The starting design is an 87-residue minibinder that lays its third helix across a mostly helical face of its target, an ABC transporter ATP-binding protein from Thermoprotei (possibly just one domain of it).

Target sequence: MSHSEHAYVLPPVVQPDHVLGFLEVINNLTGTVDPMYLGDILGEKIDLLPHVIDVASHLGLIEVLENGNVRLTQLGKEIVDGDVQRVKERMRKIIDKIEPFRTIIKVLRRKKRIIVEEFMEIAERFYPYNTTEAVKTILEWGAFAELFRMSPDDEYVFIT

Starting binder: DSDDRFEYYRAKFKKELEELIEQIEKILEKMKEEGYPNYEDAKEKFEAYKEKADDALKNKDLDAFIIVVYFILAFLKVLEFNMPQKQ

Predicted complex (target, then binder):
């Protein structure tokens, strides 16, 4: 079965600071880093590290070596070292191609904003078992990548 | 000689952590004052990261401490991205 027919769906336990922190560690602790050492720091409720590696790899930010260690790709280095505007441009292009962001942005480009109930319905299609917690993560990524935000009154999600 | 290098890196990253904490606290205070809906979640994450840094120091685990400091740096960058125009 080929994955080419379905876009990658973000695991909702992975938040932007998990990914960016992982890249910072790889970039600054020179050479390769043993992923198991990082697990204890990230693993609070579930073993988070495999999910962080999965996301970073799918976004093209890291490369997993044959010995199991990881290194930054050129794009990963640009995210870590870039200024705010450069990072936003890069993340916007990466994140808008994965689910649920791709679906959300498609709707928002037409409507400019959607009520929270509609946003929750979209999120539920991808995360039926823990939609409320997943929505928190999705909104965090949307703000981080400058794709969309929740309105201050919590009634609408709007395109940015 | 190697003990001097250990204490140097420990002191360096502890100083770096103190600077990061100060910056994050300023952003969190602004989020609280302006009523940002994600303030409570952000504060909870920050406290959890600080606890991990404290635990690493208590366990005398310099590698873990340094790694947590880098995650706290990433957390600061994410908060800065989430703030509105006027930083």
């Amino acid at each position: 079965m080929s994955h080419s027919e379905h876009a990658y769906v973000l695991p909702p336990v992975v938040q932007p600071d998990h990914v960016l922190g992982f890249l910072e560690v790889i970039n600054n602790l020179t050479g390769t880093v043993d992923p198991m050492y990082l697990g204890d720091i990230l693993g609070e409720k579930i073993d988070l590290l495999p999910h962080v590696i999965d996301v970073a790899s799918h976004l093209g930010l890291i490369e997993v070596l044959e010995n199991g260690n990881v290194r930054l790709t050129q794009l990963g280095k640009e995210i870590v070292d870039g200024d705010v505007q450069r990072v936003k441009e890069r993340m916007r292009k990466i994140i808008d191609k994965i689910e649920p962001f791709r679906t959300i942005i498609k709707v928002l480009r037409r409507k400019k904003r959607i009520i929270v109930e509609e946003f929750m319905e979209i999120a539920e299609r991808f995360y039926p078992y823990n939609t409320t917690e997943a929505v928190k993560t999705i909104l965090e990524w949307g703000a981080f990548a400058e794709l969309f935000r929740m309105s201050p009154d919590d009634e609408y999600v709007f395109i940015t | 000689d190697s003990d001097d290098r250990f204490e140097y890196y420990r002191a360096k990253f502890k100083k770096e952590l103190e600077e990061l904490i100060e910056q994050i606290e300023k952003i969190l205070e602004k989020m609280k004052e302006e009523g940002y809906p994600n303030y409570e979640d952000a504060k909870e994450k920050f406290e959890a990261y600080k606890e991990k840094a404290d635990d690493a120091l208590k366990n005398k685990d310099l590698d873990a401490f340094i790694i947590v400091v880098y995650f706290i740096l990433a957390f600061l960058k994410v908060l800065e991205f989430n703030m509105p125009q006027k930083q």

Near one end of that helix, the binder's Ile67 and Val68 rest on the target's Ile41. In the middle, binder Tyr70 and Phe71 cover the surface around target Val25, and farther along, binder Phe81 meets target Val84, Val87 and Phe144. From the second helix, binder Lys45 and Tyr49 make polar contacts with target Asp17.

All structures and binding effects here are predictions from modelled interfaces, not measurements. Each round makes substitutions in the best binder so far, called the reference, and is compared with it.

The first round changes glutamate 29 to lysine and alanine 74 to glycine. Glu29 has no lasting contact with the target, while Ala74 sits against target Leu20. The variant's predicted affinity rises, and it becomes the reference. Lys29 also stays clear of the target, Gly74 only grazes target Leu20 and Gly21, and binder Leu73 now reaches target Glu24. Losing a methyl group may let the helix settle closer, though the two substitutions are not tested apart.

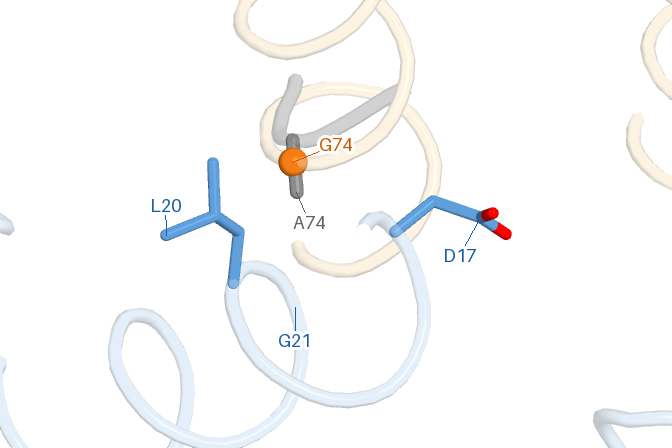
Alanine 74 to glycine near target Asp17, Leu20 and Gly21, with the old side chain in gray, the new in orange and target residues in blue. The close-ups each come from a single predicted structure, whose polar contacts are dashed; some don't hold up in repeat predictions, and the text doesn't count them.

Round two tries proline 37 to lysine and alanine 64 to lysine. The proline brushes the target loop around Pro152 and Asp154, and the alanine brushes target Ile41. With both introduced, binding is expected to stay about the same, so the reference stands. Lys37 forms a salt bridge with target Asp154 and Lys64 leans on Ile41, while binder Asp63 loses target Tyr37. A peripheral salt bridge may gain little because water competes for both charges.

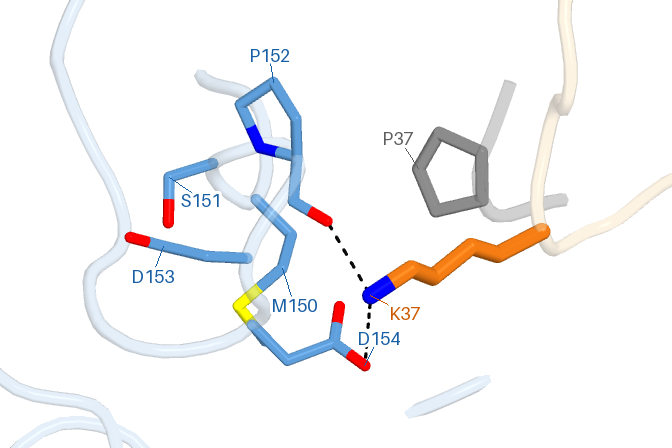
Proline 37 to lysine beside the target stretch from Met150 to Asp154.

Next come tyrosine 49 to phenylalanine and asparagine 82 to leucine. Tyr49 hydrogen-bonds to target Asp17, and Asn82 to the backbones of target Phe144 and Arg149. The prediction is a large setback. Phe49, lacking a hydroxyl, hardly reaches Asp17. Leu82 lies against target Ala143 and Phe144 and keeps the main-chain bond to Arg149, but loses the one to Phe144. Nonpolar contact seems a poor exchange for these hydrogen bonds, though either loss could dominate.

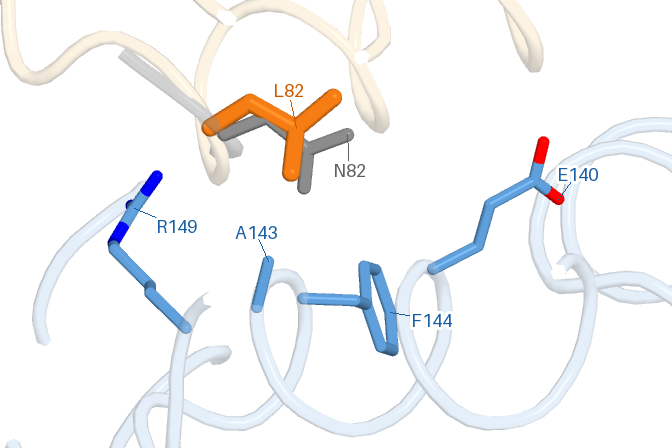
Asparagine 82 to leucine among target Glu140, Ala143, Phe144 and Arg149.

Round four combines aspartate 61 to glutamate, tyrosine 70 to valine and phenylalanine 81 to tryptophan. On the target, Asp61 hydrogen-bonds to Tyr37, Tyr70 spans Glu24, Val25, Asn28 and Leu29, and Phe81 touches Val84, Val87, Lys88 and Phe144. The trio weakens predicted binding. Trp81 adds target Met91 and a hydrogen bond to the Phe144 backbone, but Glu61 lets go and Val70 covers only target Gly21 and Val25. The binder also shifts, so the gains at one end may come at the expense of the other.

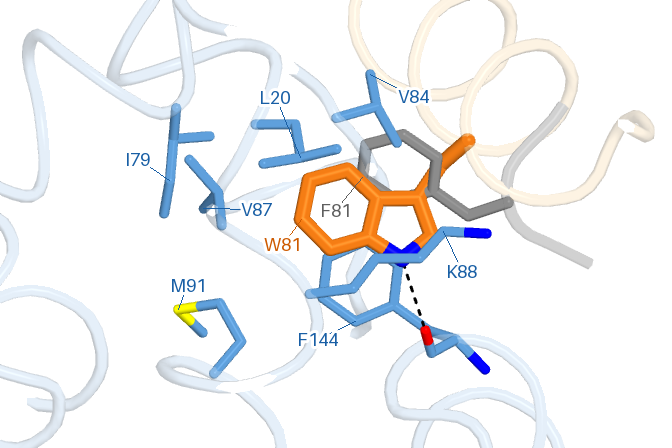
Phenylalanine 81 to tryptophan amid target Val84, Val87, Lys88, Met91 and Phe144.

Round five brings valine 68 to arginine, phenylalanine 75 to arginine and glutamine 85 to leucine. The old residues respectively rest on target Ile41, rest on Asp17 and skim Lys88. Predicted affinity falls sharply, even though Arg68 hydrogen-bonds to the Ile41 backbone, Arg75 pairs with Asp17 and Leu85 finds target Val84. Binder Lys45 no longer lies snugly against Asp17. The arginines may crowd it, or cost more to pull out of water than their new bonds repay.

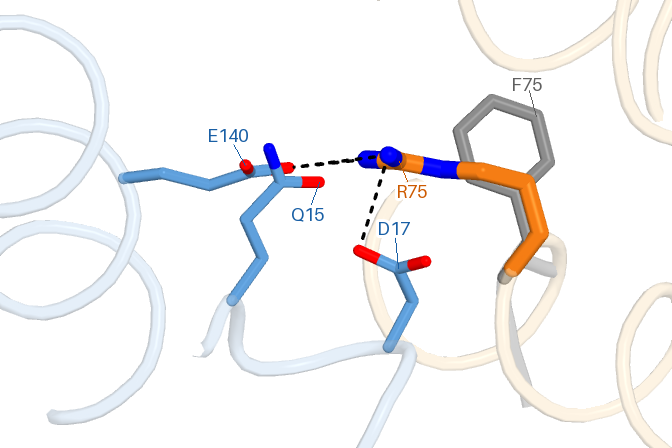
Phenylalanine 75 to arginine near target Gln15, Asp17 and Glu140.

Round six changes valine 78 to glutamate, glutamate 80 to glutamine and phenylalanine 81 to valine. Val78 touches target Pro16, Asp17, Leu20 and Phe144, Glu80 has no regular partner, and Phe81 occupies the patch around target Val84. The modelled hold tightens, and all three substitutions enter the reference.

Glu78 lies against target Pro16, Glu140 and Phe144 and hydrogen-bonds to the backbone of Asp17. Val81 keeps the phenylalanine's four packing partners, and Gln80 grazes Val84. Glu78's new bond may outweigh repulsion from Asp17 and Glu140, perhaps with help from binder Lys45, which pairs with both. No substitution can be credited alone.

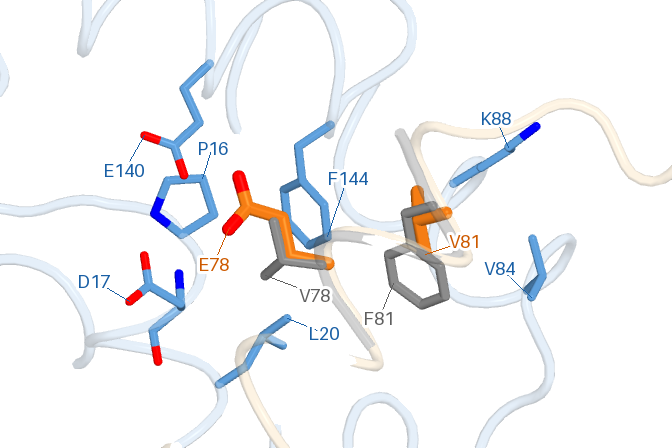
Phenylalanine 81 to valine and valine 78 to glutamate, with target Pro16, Asp17, Val84, Lys88, Glu140 and Phe144.

Round seven pairs alanine 64 to lysine with tyrosine 70 to leucine. Ala64 lightly touches target Tyr37 and Ile41, and Tyr70 covers target Glu24, Val25 and Asn28. Predicted affinity matches the reference, which is kept. Lys64 again leans on Ile41, and Leu70 retains the tyrosine's partners while adding target Leu29. Position 70 apparently needs nonpolar reach more than an aromatic ring.

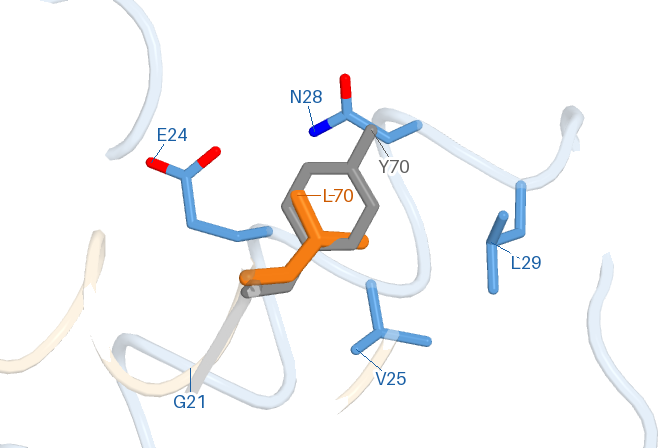
Tyrosine 70 to leucine over target Glu24, Val25, Asn28 and Leu29.

In round eight the substitutions are lysine 45 to arginine and valine 68 to threonine. Lys45 hydrogen-bonds to target Gln15 and bridges Asp17 and Glu140, while Val68 sits on target Ile41. With these in place, binding is expected to weaken. Arg45 preserves the polar links but not the close fit against Asp17, and Thr68 loses Ile41. Binder Glu78 slips off Glu140, and binder Asp41 comes near that same acid. Looser packing and added repulsion could both contribute.

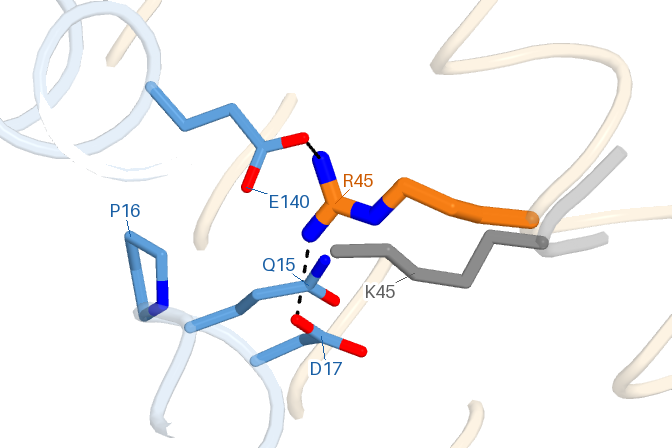
Lysine 45 to arginine beside target Gln15, Pro16, Asp17 and Glu140.

Round nine tests alanine 64 to serine, phenylalanine 71 to leucine and phenylalanine 75 to tyrosine. Ala64 skims target Tyr37 and Ile41, Phe71 nestles among target His18, Gly21, Phe22, Val25 and Leu42, and Phe75 covers target Asp17. The computed result is a setback. Ser64 still skims Ile41 and Tyr75 stays on Asp17, but Leu71 gives up His18 and Phe22 while gaining Ile41. The likeliest reading is that leucine fills this hollow less well than a flat ring.

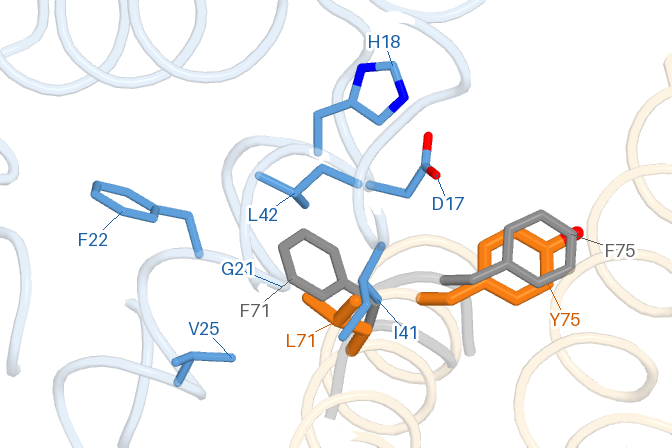
Phenylalanine 71 to leucine and phenylalanine 75 to tyrosine, with target Asp17, His18, Phe22, Val25 and Leu42.

Round ten takes tyrosine 70 to asparagine and lysine 77 to glutamine. Tyr70 lies across target Glu24, Val25 and Asn28, and Lys77 bonds to target Glu24 and the Val80 backbone. The pair greatly weakens predicted binding, leaving no reliable bound arrangement to inspect. Removing both nonpolar cover and a salt bridge around Glu24 is a plausible cause.

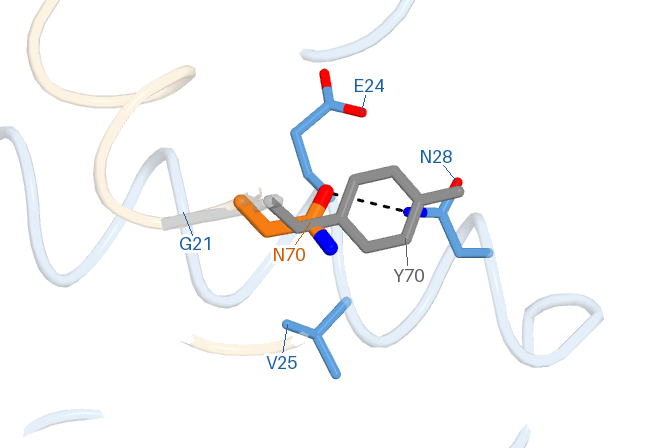
Tyrosine 70 to asparagine near target Gly21, Glu24, Val25 and Asn28.

Round eleven introduces alanine 64 to proline, glycine 74 to methionine and glutamate 78 to glycine. Ala64 and Gly74 touch the target lightly, the latter around Leu20 and Gly21, while Glu78 bonds to the target's Asp17 backbone. Predicted affinity drops steeply, and the binder's placement becomes uncertain. Proline and glycine can destabilize a helix, and methionine may not fit where two helices pass so closely.

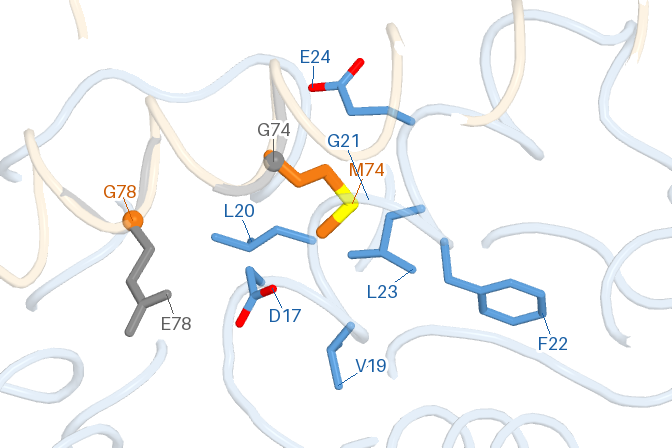
Glutamate 78 to glycine and glycine 74 to methionine, laid onto the reference's pose near target Asp17, Leu20 and Gly21.

Round twelve joins aspartate 63 to isoleucine with tyrosine 70 to leucine. Asp63 rests on target Tyr37, and Tyr70 on target Glu24, Val25 and Asn28. The modelled hold becomes much looser. Both new residues keep the same partners, so the contacts do not explain it. Since Leu70 was tolerated in round seven, suspicion falls on Ile63, although it is not tested alone.

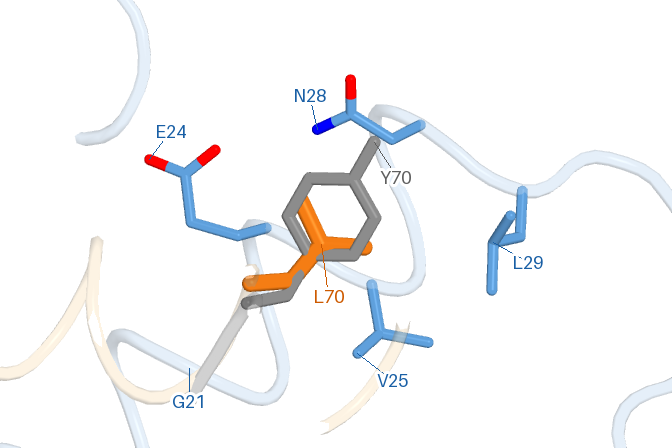
Tyrosine 70 to leucine with target Gly21, Glu24, Val25, Asn28 and Leu29.

Round thirteen changes glycine 74 to glutamine, glutamate 78 to alanine and valine 81 to threonine. These positions face target Leu20 and Gly21, Pro16 and Asp17, and Val84 and Val87, respectively. The variant's predicted affinity is far lower, with no dependable pose. Glutamine may crowd the helix contact, alanine cannot make Glu78's hydrogen bond, and threonine brings a hydroxyl to a largely nonpolar patch.

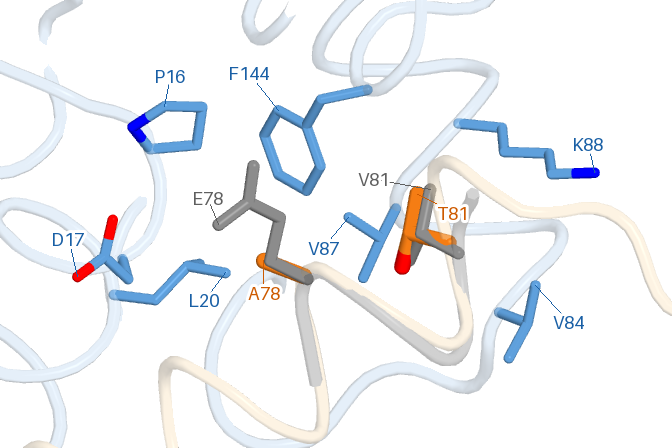
Glutamate 78 to alanine and valine 81 to threonine, laid onto the reference's pose near target Pro16, Asp17, Val84 and Phe144.

Round fourteen tries phenylalanine 75 to arginine, glutamate 78 to lysine and valine 81 to tryptophan. Phe75 and Glu78 both meet target Asp17, and Val81 sits by target Val84, Val87, Lys88 and Phe144. With all three introduced, binding is expected to weaken greatly, and no trustworthy pose emerges. Positive charges might seem suited to target Asp17 and Glu140, but binder Lys45 already serves those acids, and the bulkier side chains may not fit.

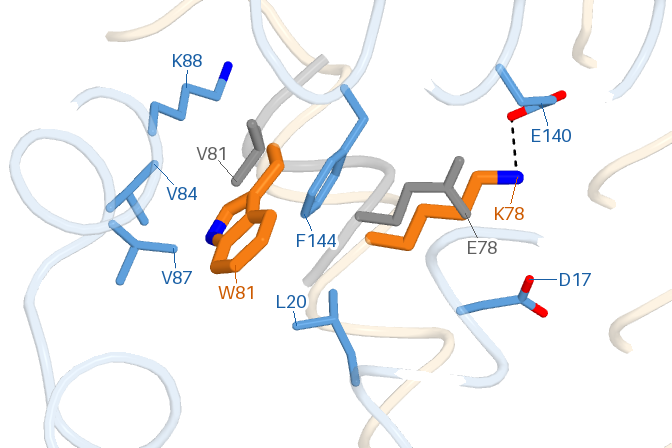
Valine 81 to tryptophan and glutamate 78 to lysine, with target Asp17, Val84, Lys88, Glu140 and Phe144.

Round fifteen makes phenylalanine 75 to tryptophan, glutamate 78 to aspartate and glutamine 80 to leucine. Phe75 covers target Asp17, Glu78 bonds to its backbone while touching Pro16, Glu140 and Phe144, and Gln80 grazes target Val84. The forecast is a large setback. Trp75 and Leu80 keep their predecessors' contacts, but Asp78 loses both packing and hydrogen bond while remaining near Asp17's charge. Binder Asn82 also loses its bond to target Arg149. One carbon shorter, aspartate seems to keep glutamate's repulsion without its benefits.

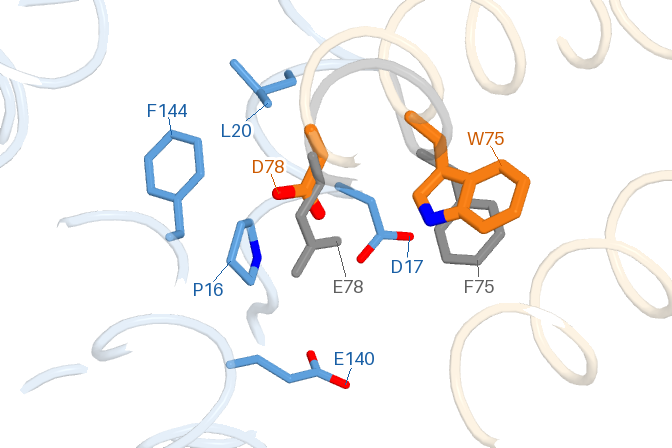
Glutamate 78 to aspartate and phenylalanine 75 to tryptophan, near target Pro16, Asp17, Glu140 and Phe144.

The best design overall comes from round six and carries Lys29, Gly74, Glu78, Gln80 and Val81. It is predicted to bind far better than the start, with a confidently modelled interface.

Final binder: DSDDRFEYYRAKFKKELEELIEQIEKILKKMKEEGYPNYEDAKEKFEAYKEKADDALKNKDLDAFIIVVYFILGFLKELQVNMPQKQ

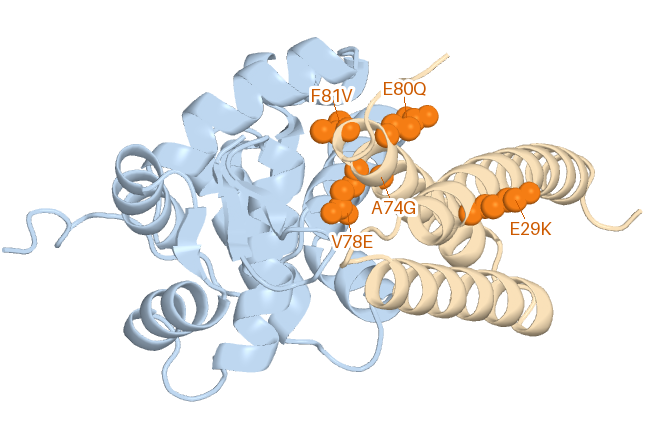
The final complex, with the target in pale blue, the binder in pale orange and side chains that differ from the start as orange spheres.

For this target, the predictions favor a closely fitted helix with a nonpolar core and precisely placed polar anchors, though each preference is inferred from combined substitutions. The binder's core does best with Ile67 and Val68 against target Ile41, tyrosine or leucine at 70 over target Val25, Phe71 in the neighboring hollow, Phe75 on target Asp17 and a compact Val81 by target Phe144. Position 74 should stay tiny where it passes target Leu20 and Gly21.

The favored binder anchors are Lys45 and Tyr49 at target Asp17, Lys77 at target Glu24, Glu78 reaching the target's Asp17 backbone and Asn82 at the backbones of target Phe144 and Arg149. Asp63 is best left alone. The predictions argue against polar replacements in the core, bulk at 74, shorter or positive side chains at 78, and adding salt bridges at the expense of a snug fit.